# Substitutions in an antibody Fv directed at PilZ

The target is the type IV pilus assembly protein PilZ: MGLPRGAGIINLPIKDKTTLYASYMPFIKGGAIFVPTPRQYKLGEEVFVVLTLPDDAERIPLTGKVVWVNHRSQGQRPAGFGLQLVGEQGDIARRKIEAQLGGSLQSDKPTYTL

The starting Fv, with VH and VL each numbered sequentially, is: VH: DVQLQESGPSLVKPSQTLSLTCSVTGDSVSSSFWSWIRKFPGNRLEYMGYVQAGGLTYYNPSLKSRISITRDTSKNQYYLDLNSVTTEDTATYYCANGGLRYWGQGTLVTVSA VL: DIVLTQSPATLSVTPGNSVSLSCRASQSVSIYLHWYQQKSHESPRLLIKAASTRLSGIPSRFSGSGSGTDFTLSINSVETEDFGMYFCQQYRGGLFTFGGGTKLEIK

Modelled complex:
């Protein structure tokens, strides 16, 4: 099996629509998804994230670059990073996220990044 | 709830650097992202760029060689530097939060000899 | 860059009447479009987020609709404080861009 050794696979199981809304970053070109984590990441770092969406057993493997960093938790904004949604799997993820969020895409509630 | 206020000179000579400060209360410049926007005579608005929580900047490609956006988290301020200005840079400059919901009052900067 | 074209450039209206302001995008921006009001000597004020979500504190006579490339801001029963400039702004295409504006003025 050709899985990377020493490089962690980052699992992102998003269990509900409220968390999905807070994690989604439509203002990034192509969209991005925020991954809460106490581990520090650098902008531009390549990461591998396995995304699971609410009520959907399909795992979406995402490879991409860190395009956003919250260095520490502040209020409603946890420490973590944003992964840009790129390529075929990124497009699939973006379409599924926006389909699940539906009317929530229009919410004015705070997110993990805004 | 978030308040932003621009400060800096109202007159800058051509070829010099335009430098502005945005002072923020009600939120931290170390989180989210923080924007500069300008409005030209004739009511055209241009997004200039931002600095984000991790320190990454994004710049409008038309300005990329001349613009710098920085911050000082201890003062809760962020800054615009625009190098090598011309009369075409005469505009009202605004700072705004990441959602572009809260804007400063704006400051008119005239570039003139 | 995504170009936003607003029409009409100027819209004259008698208070009490209703108007619609148009914003067309050069390519799809999905629902990622904001509407702002700017009165003389004031900063822009966000009215409508994400095509149709009115912010708290914004009068119910304001509403937004549309998706993709065609968007409308509607003002039912225009009041005298509504006169000023209206801008649309998109946030889908990397660089945020603004429309050229519609001036709403008294007839």

All structures and effects on binding come from computational prediction, not measurement.

## VH Q52F with VL Y32K

Mutant VH Q52F/VL Y32K shows greatly diminished predicted binding. In the parent, VH Q52 hydrogen-bonds to the backbone of target V67 and V69, while VL Y32 packs against target P26 and hydrogen-bonds to E98. The mutant cannot be placed reliably, so its contacts offer no explanation.

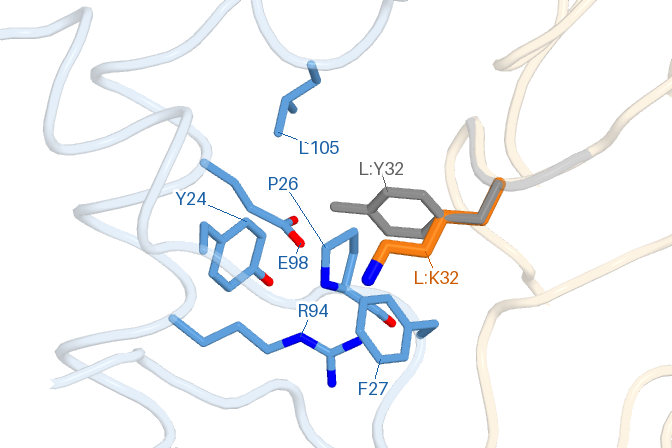
VL Y32K overlaid on the parent's pose near target P26 and E98, with the old side chain gray, the new one orange and target residues blue. In every panel, a dashed line is a polar contact in that particular model; a bond that most other predictions lack is treated as absent in the text.

## VH S30N with VL K49R/Y91R

This variant is predicted to be a much weaker binder than the parent. Originally, VH S30 hydrogen-bonds to target Q74, VL K49 to the target S107 backbone, and VL Y91 rests against target F27. No dependable complex emerges; placing a charge beside that aromatic ring is one possible cost.

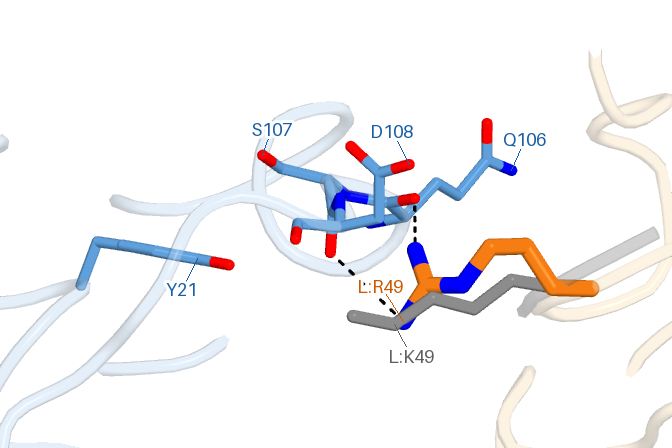
VL K49R near target Q106, S107 and D108.

## VH Q52F with VL R92Y

When VH Q52F/VL R92Y is introduced into the parent, predicted binding declines sharply. Phenylalanine cannot supply the glutamine's hydrogen bonds, and tyrosine cannot reproduce the salt bridge from VL R92 to target E98. The pose is too uncertain to show what replaces them.

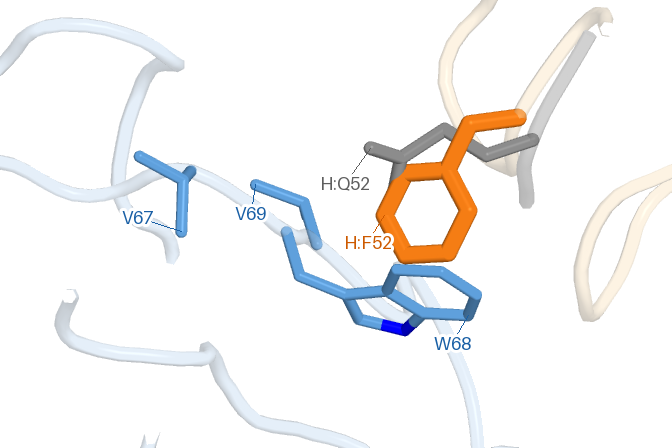
VH Q52F overlaid on the parent's pose beside target V67, W68 and V69.

## VH S28L/S32Q

If VH S28L/S32Q is made, the parent is expected to be by far the better binder. VH S28 only grazes target Q74, and VH S32 lightly touches target W68, R77, T113 and L114. Larger side chains may not fit, but no reliable pose confirms this.

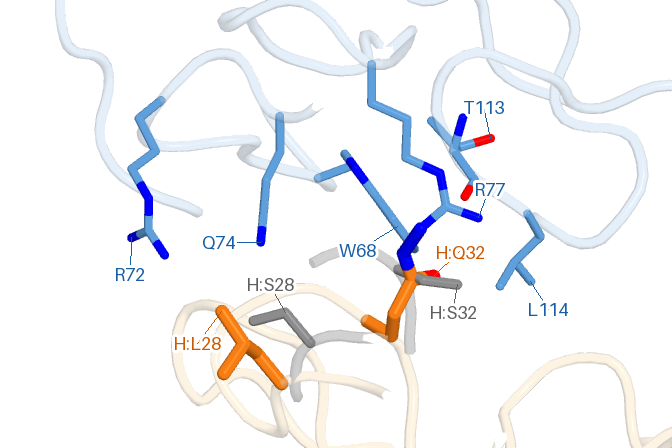
VH S28L/S32Q near target W68, Q74, R77 and L114.

## VH Y50S with VL Y32R

Mutant VH Y50S/VL Y32R has strongly diminished modelled binding. VH Y50 makes only marginal contact with target I28, so losing the VL ring against target P26 and E98 seems the likelier cause. The mutant's placement is unresolved.

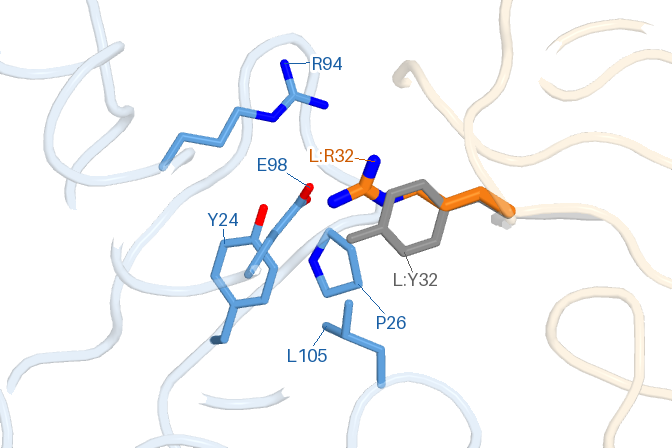
VL Y32R overlaid on the parent's pose near target P26, R94 and E98.

## VL Y32F/Y91M/G93D

The VL Y32F/Y91M/G93D variant is a stronger predicted binder and becomes the parent. VL F32 keeps target P26, gives up the hydrogen bond to E98 and packs against L105, a suitable partner for a nonpolar ring. VL M91 touches target F27 less than tyrosine did, while VL D93 just reaches target F27 and K29. Their individual contributions cannot be separated.

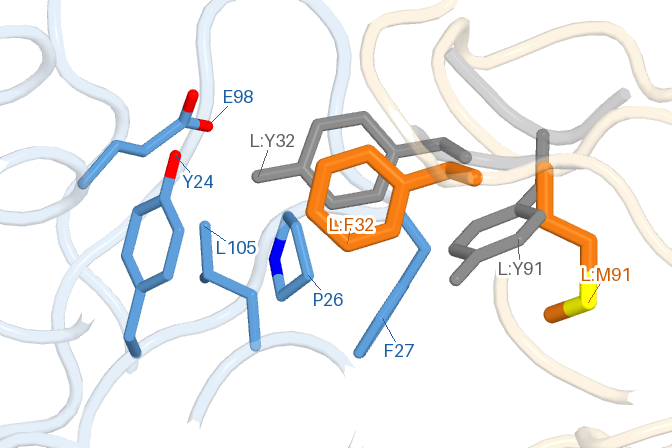
VL Y32F/Y91M near target P26, F27, E98 and L105.

## VH S32R with VL F32W/D93V

When these substitutions enter the parent, predicted binding declines. VH R32 packs against target P110, T113 and L114 but brings its positive charge close to target R77, which loses its hydrogen bond from VH S31. VL W32 hydrogen-bonds to target E98, and VL V93 remains peripheral. Repulsion may outweigh the added contacts.

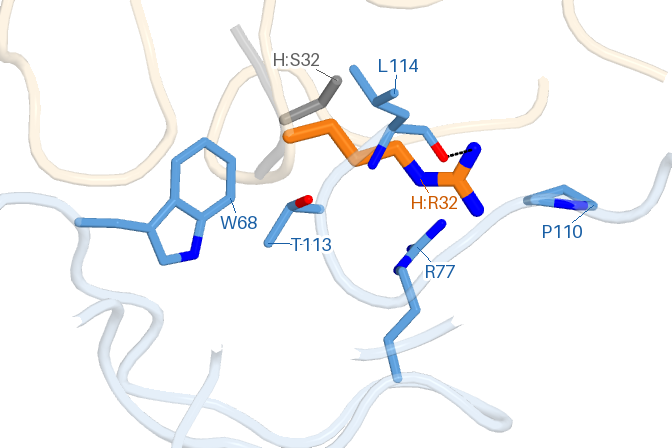
VH S32R among target R77, P110, T113 and L114.

## VH S31W/G54H with VL F32Y

With these substitutions, the parent is expected to remain much the better binder. VH W31 trades serine's hydrogen bond to target R77 for one to Q74, plus packing. VH H54 hydrogen-bonds to target H71 but lacks glycine's backbone bond to V69. VL Y32 loses target L105, and VH A53 loses target W68. The new contacts apparently do not compensate.

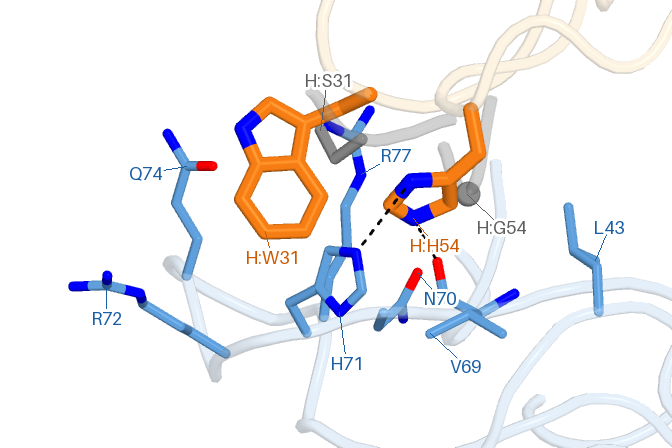
VH S31W/G54H near target V69, H71, Q74 and R77.

## VH S30R with VL G94A

Mutant VH S30R/VL G94A shows severely diminished predicted binding. In the parent, VH S30 hydrogen-bonds to target Q74, and VL G94 brushes target F27 and K29. Added bulk at either site could interfere, although the mutant gives no trustworthy pose.

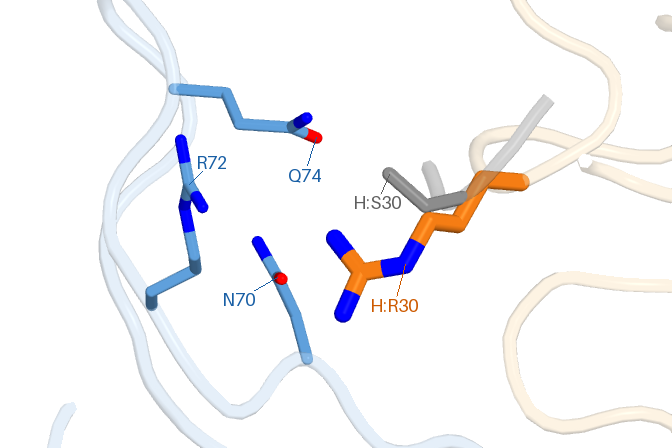
VH S30R near target N70, R72 and Q74.

## VH F33H/A53I

The VH F33H/A53I variant is computed to be a far weaker binder than the parent. VH F33 sits against target F27, W68 and L114, and VH A53 also meets W68. Histidine may be too polar for this hydrophobic patch, or isoleucine too large; the new geometry is uncertain.

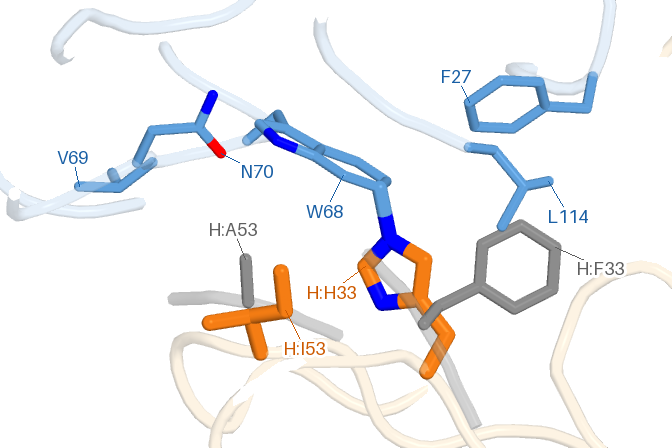
VH F33H/A53I beside target F27, W68 and L114.

## VH G54A with VL F32Y

When VH G54A/VL F32Y is introduced, predicted binding falls steeply. VH A54 packs against target L43 and V69, but the backbone hydrogen bond to V69 disappears, as do the VH Q52 bond to target V67 and VH A53 packing against target W68. VL Y32 again loses target L105. Even a methyl group may disturb CDR-H2, though its effect is not isolated.

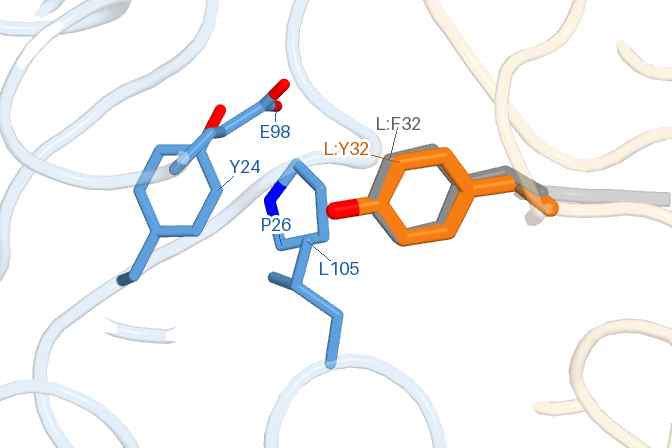
VL F32Y near target P26, E98 and L105.

## VH S32G with VL F32Y

If VH S32G/VL F32Y is made, the parent is predicted to bind far better. Glycine removes a serine that skims target W68 and R77 and could loosen CDR-H1, while tyrosine adds a hydroxyl to the ring beside target P26 and L105. Without a credible pose, the cause remains open.

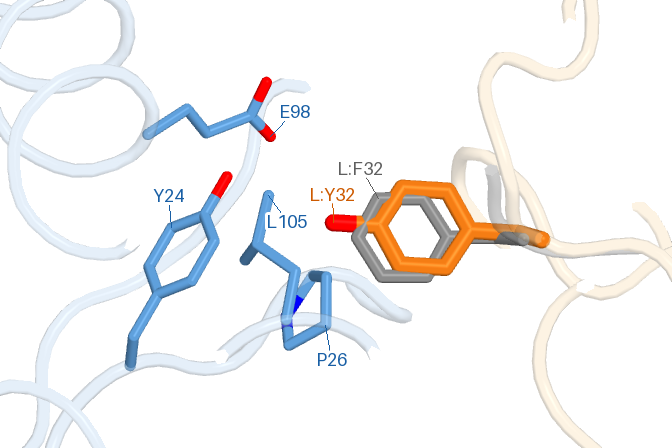
VL F32Y beside target Y24, P26 and L105.

## VH D27T with VL R92H

Mutant VH D27T/VL R92H has greatly diminished computed binding. It removes the charged partners of two salt bridges, VH D27 to target R77 and VL R92 to target E98. That loss is a plausible cause, but the mutant's contacts cannot be established.

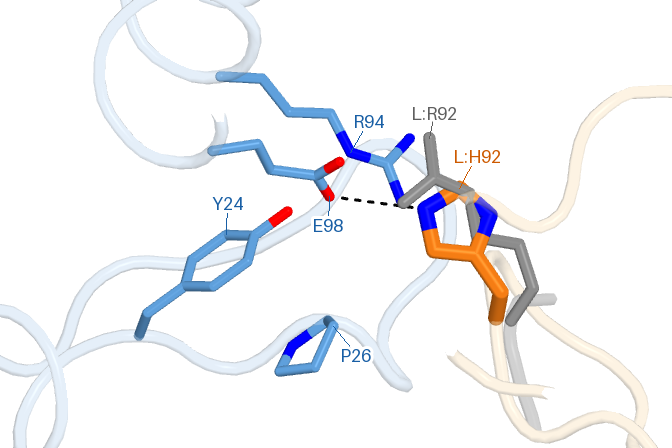
VL R92H near target R94 and E98.

## VL S30F/R92Y

The VL S30F/R92Y variant is a stronger predicted binder and is carried forward. Where serine scarcely reached target E98, VL F30 packs against E98, L101 and G102. VL Y92 exchanges the salt bridge for hydrogen bonds to target R94 and E98 and also packs against P26. Added packing and relief of repulsion from target R94 probably outweigh the hydrogen bonds lost at VH S30 and G54.

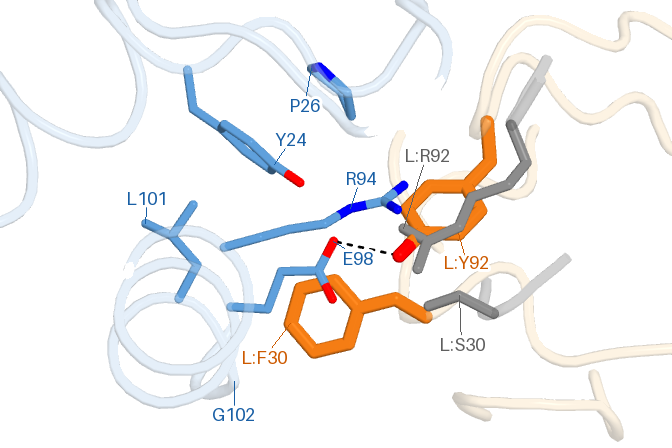
VL S30F/R92Y near target P26, R94, E98 and L101.

## VL L55H/Y92H

When VL L55H/Y92H enters the parent, modelled binding declines. VL H92 keeps the hydrogen bonds to target R94 and E98 but loses tyrosine's packing. VL H55 has less contact with target D108 than leucine had, and VL F30 loses target L101 and G102. Hydrogen bonding alone thus appears insufficient here.

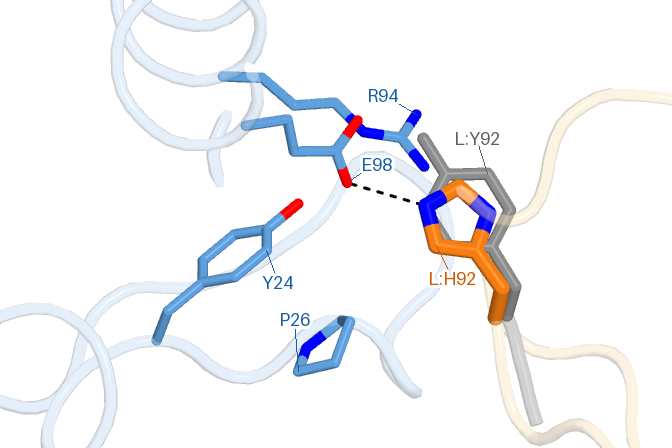
VL Y92H near target P26, R94 and E98.

## VL F30V/Y92R/D93G

If VL F30V/Y92R/D93G is made, the parent is expected to stay the better binder. VL V30 hardly reaches the target helix, and VL R92 regains the salt bridge to target E98 along with the like charge near R94. In this parent, VL D93 forms a salt bridge with target R94 and hydrogen-bonds to the target backbone at P26 and G30; glycine loses these. Restored hydrogen bonds at VH S30 and G54 apparently cannot compensate.

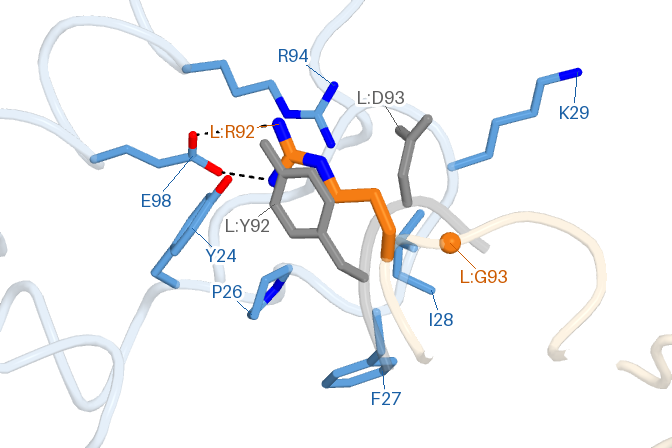
VL Y92R/D93G near target P26, K29, R94 and E98.

## VH S28V/G54K

Mutant VH S28V/G54K shows sharply diminished predicted binding. VH S28 lies at the fringe of target Q74, and VH G54 now only grazes target L43, V69 and H71. No reliable pose results, but the outcome agrees with the other VH G54 mutants in suggesting poor tolerance for a side chain.

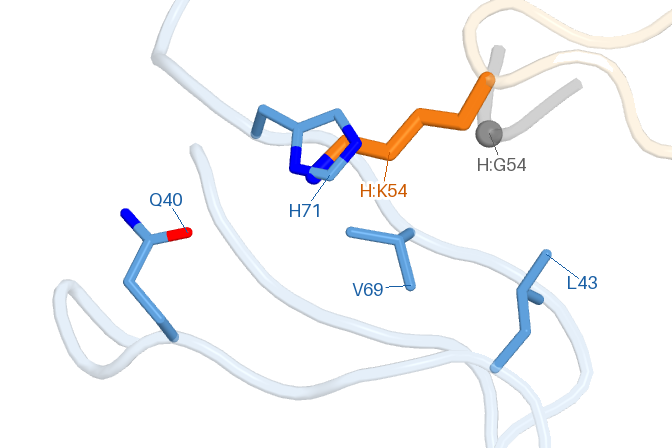
VH G54K overlaid on the parent's pose near target L43, V69 and H71.

## VH F33L/Q52F

The VH F33L/Q52F variant is predicted to bind more strongly than the parent and is retained. VH L33 preserves packing against target F27, W68 and L114. VH F52 gives up the hydrogen bond to target V67 and packs against L43, V67 and W68, a hydrophobic surface suited to its ring. VH S32 gains packing against target W68, although VH S31 and S32 each lose a hydrogen bond.

VH Q52F fared poorly in both earlier combinations. The smaller leucine may make room for it, or the altered VL may support it; no mutant distinguishes these explanations.

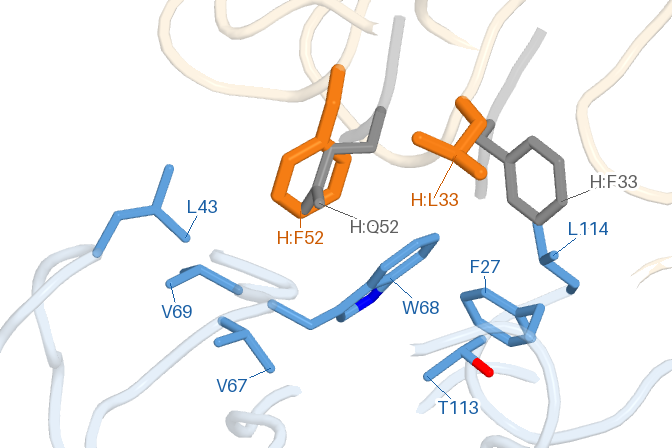
VH F33L/Q52F among target F27, L43, V67, W68 and L114.

## Final design and target preferences

The best design carries VH F33L/Q52F and VL S30F/Y32F/Y91M/R92Y/G93D. Its interface is modelled with confidence, and its predicted binding is far better than that of the starting Fv.

Its sequence is: VH: DVQLQESGPSLVKPSQTLSLTCSVTGDSVSSSLWSWIRKFPGNRLEYMGYVFAGGLTYYNPSLKSRISITRDTSKNQYYLDLNSVTTEDTATYYCANGGLRYWGQGTLVTVSA VL: DIVLTQSPATLSVTPGNSVSLSCRASQSVFIFLHWYQQKSHESPRLLIKAASTRLSGIPSRFSGSGSGTDFTLSINSVETEDFGMYFCQQMYDGLFTFGGGTKLEIK

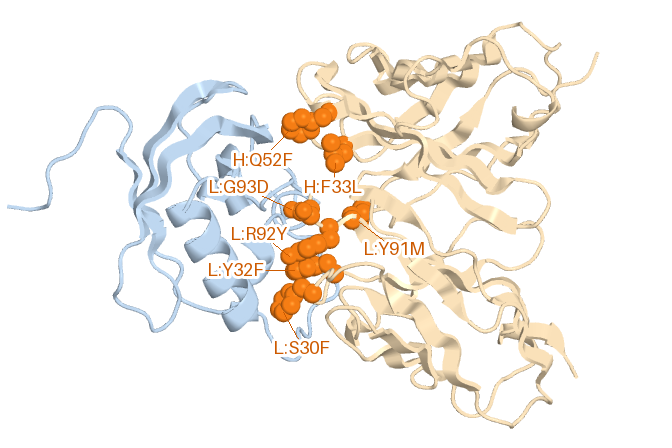
The final complex, with the target pale blue, the Fv pale orange and side chains that differ from the start as orange spheres.

The predictions favor hydrophobic side chains at VH 33, 52 and 56, covering target F27, L43, V67, W68 and L114. On VL, they favor phenylalanine at 30 against target E98 and at 32 against target Y24 and P26, with tyrosine at VL 92 providing both packing and hydrogen bonds. Acidic VH D27 and VL D93 complement target R77 and R94, respectively, while VL K49, T53 and G94 and VH R101 hydrogen-bond to the target backbone.

The predictions disfavor positive charge beside those target arginines, any of the side chains tried at VH 54, and histidine in place of the packing residues at VH 33 or VL 92. At VL 32, they argue against basic residues or a return to tyrosine. Because every mutant combines substitutions, these preferences are best applied in the combinations that support them.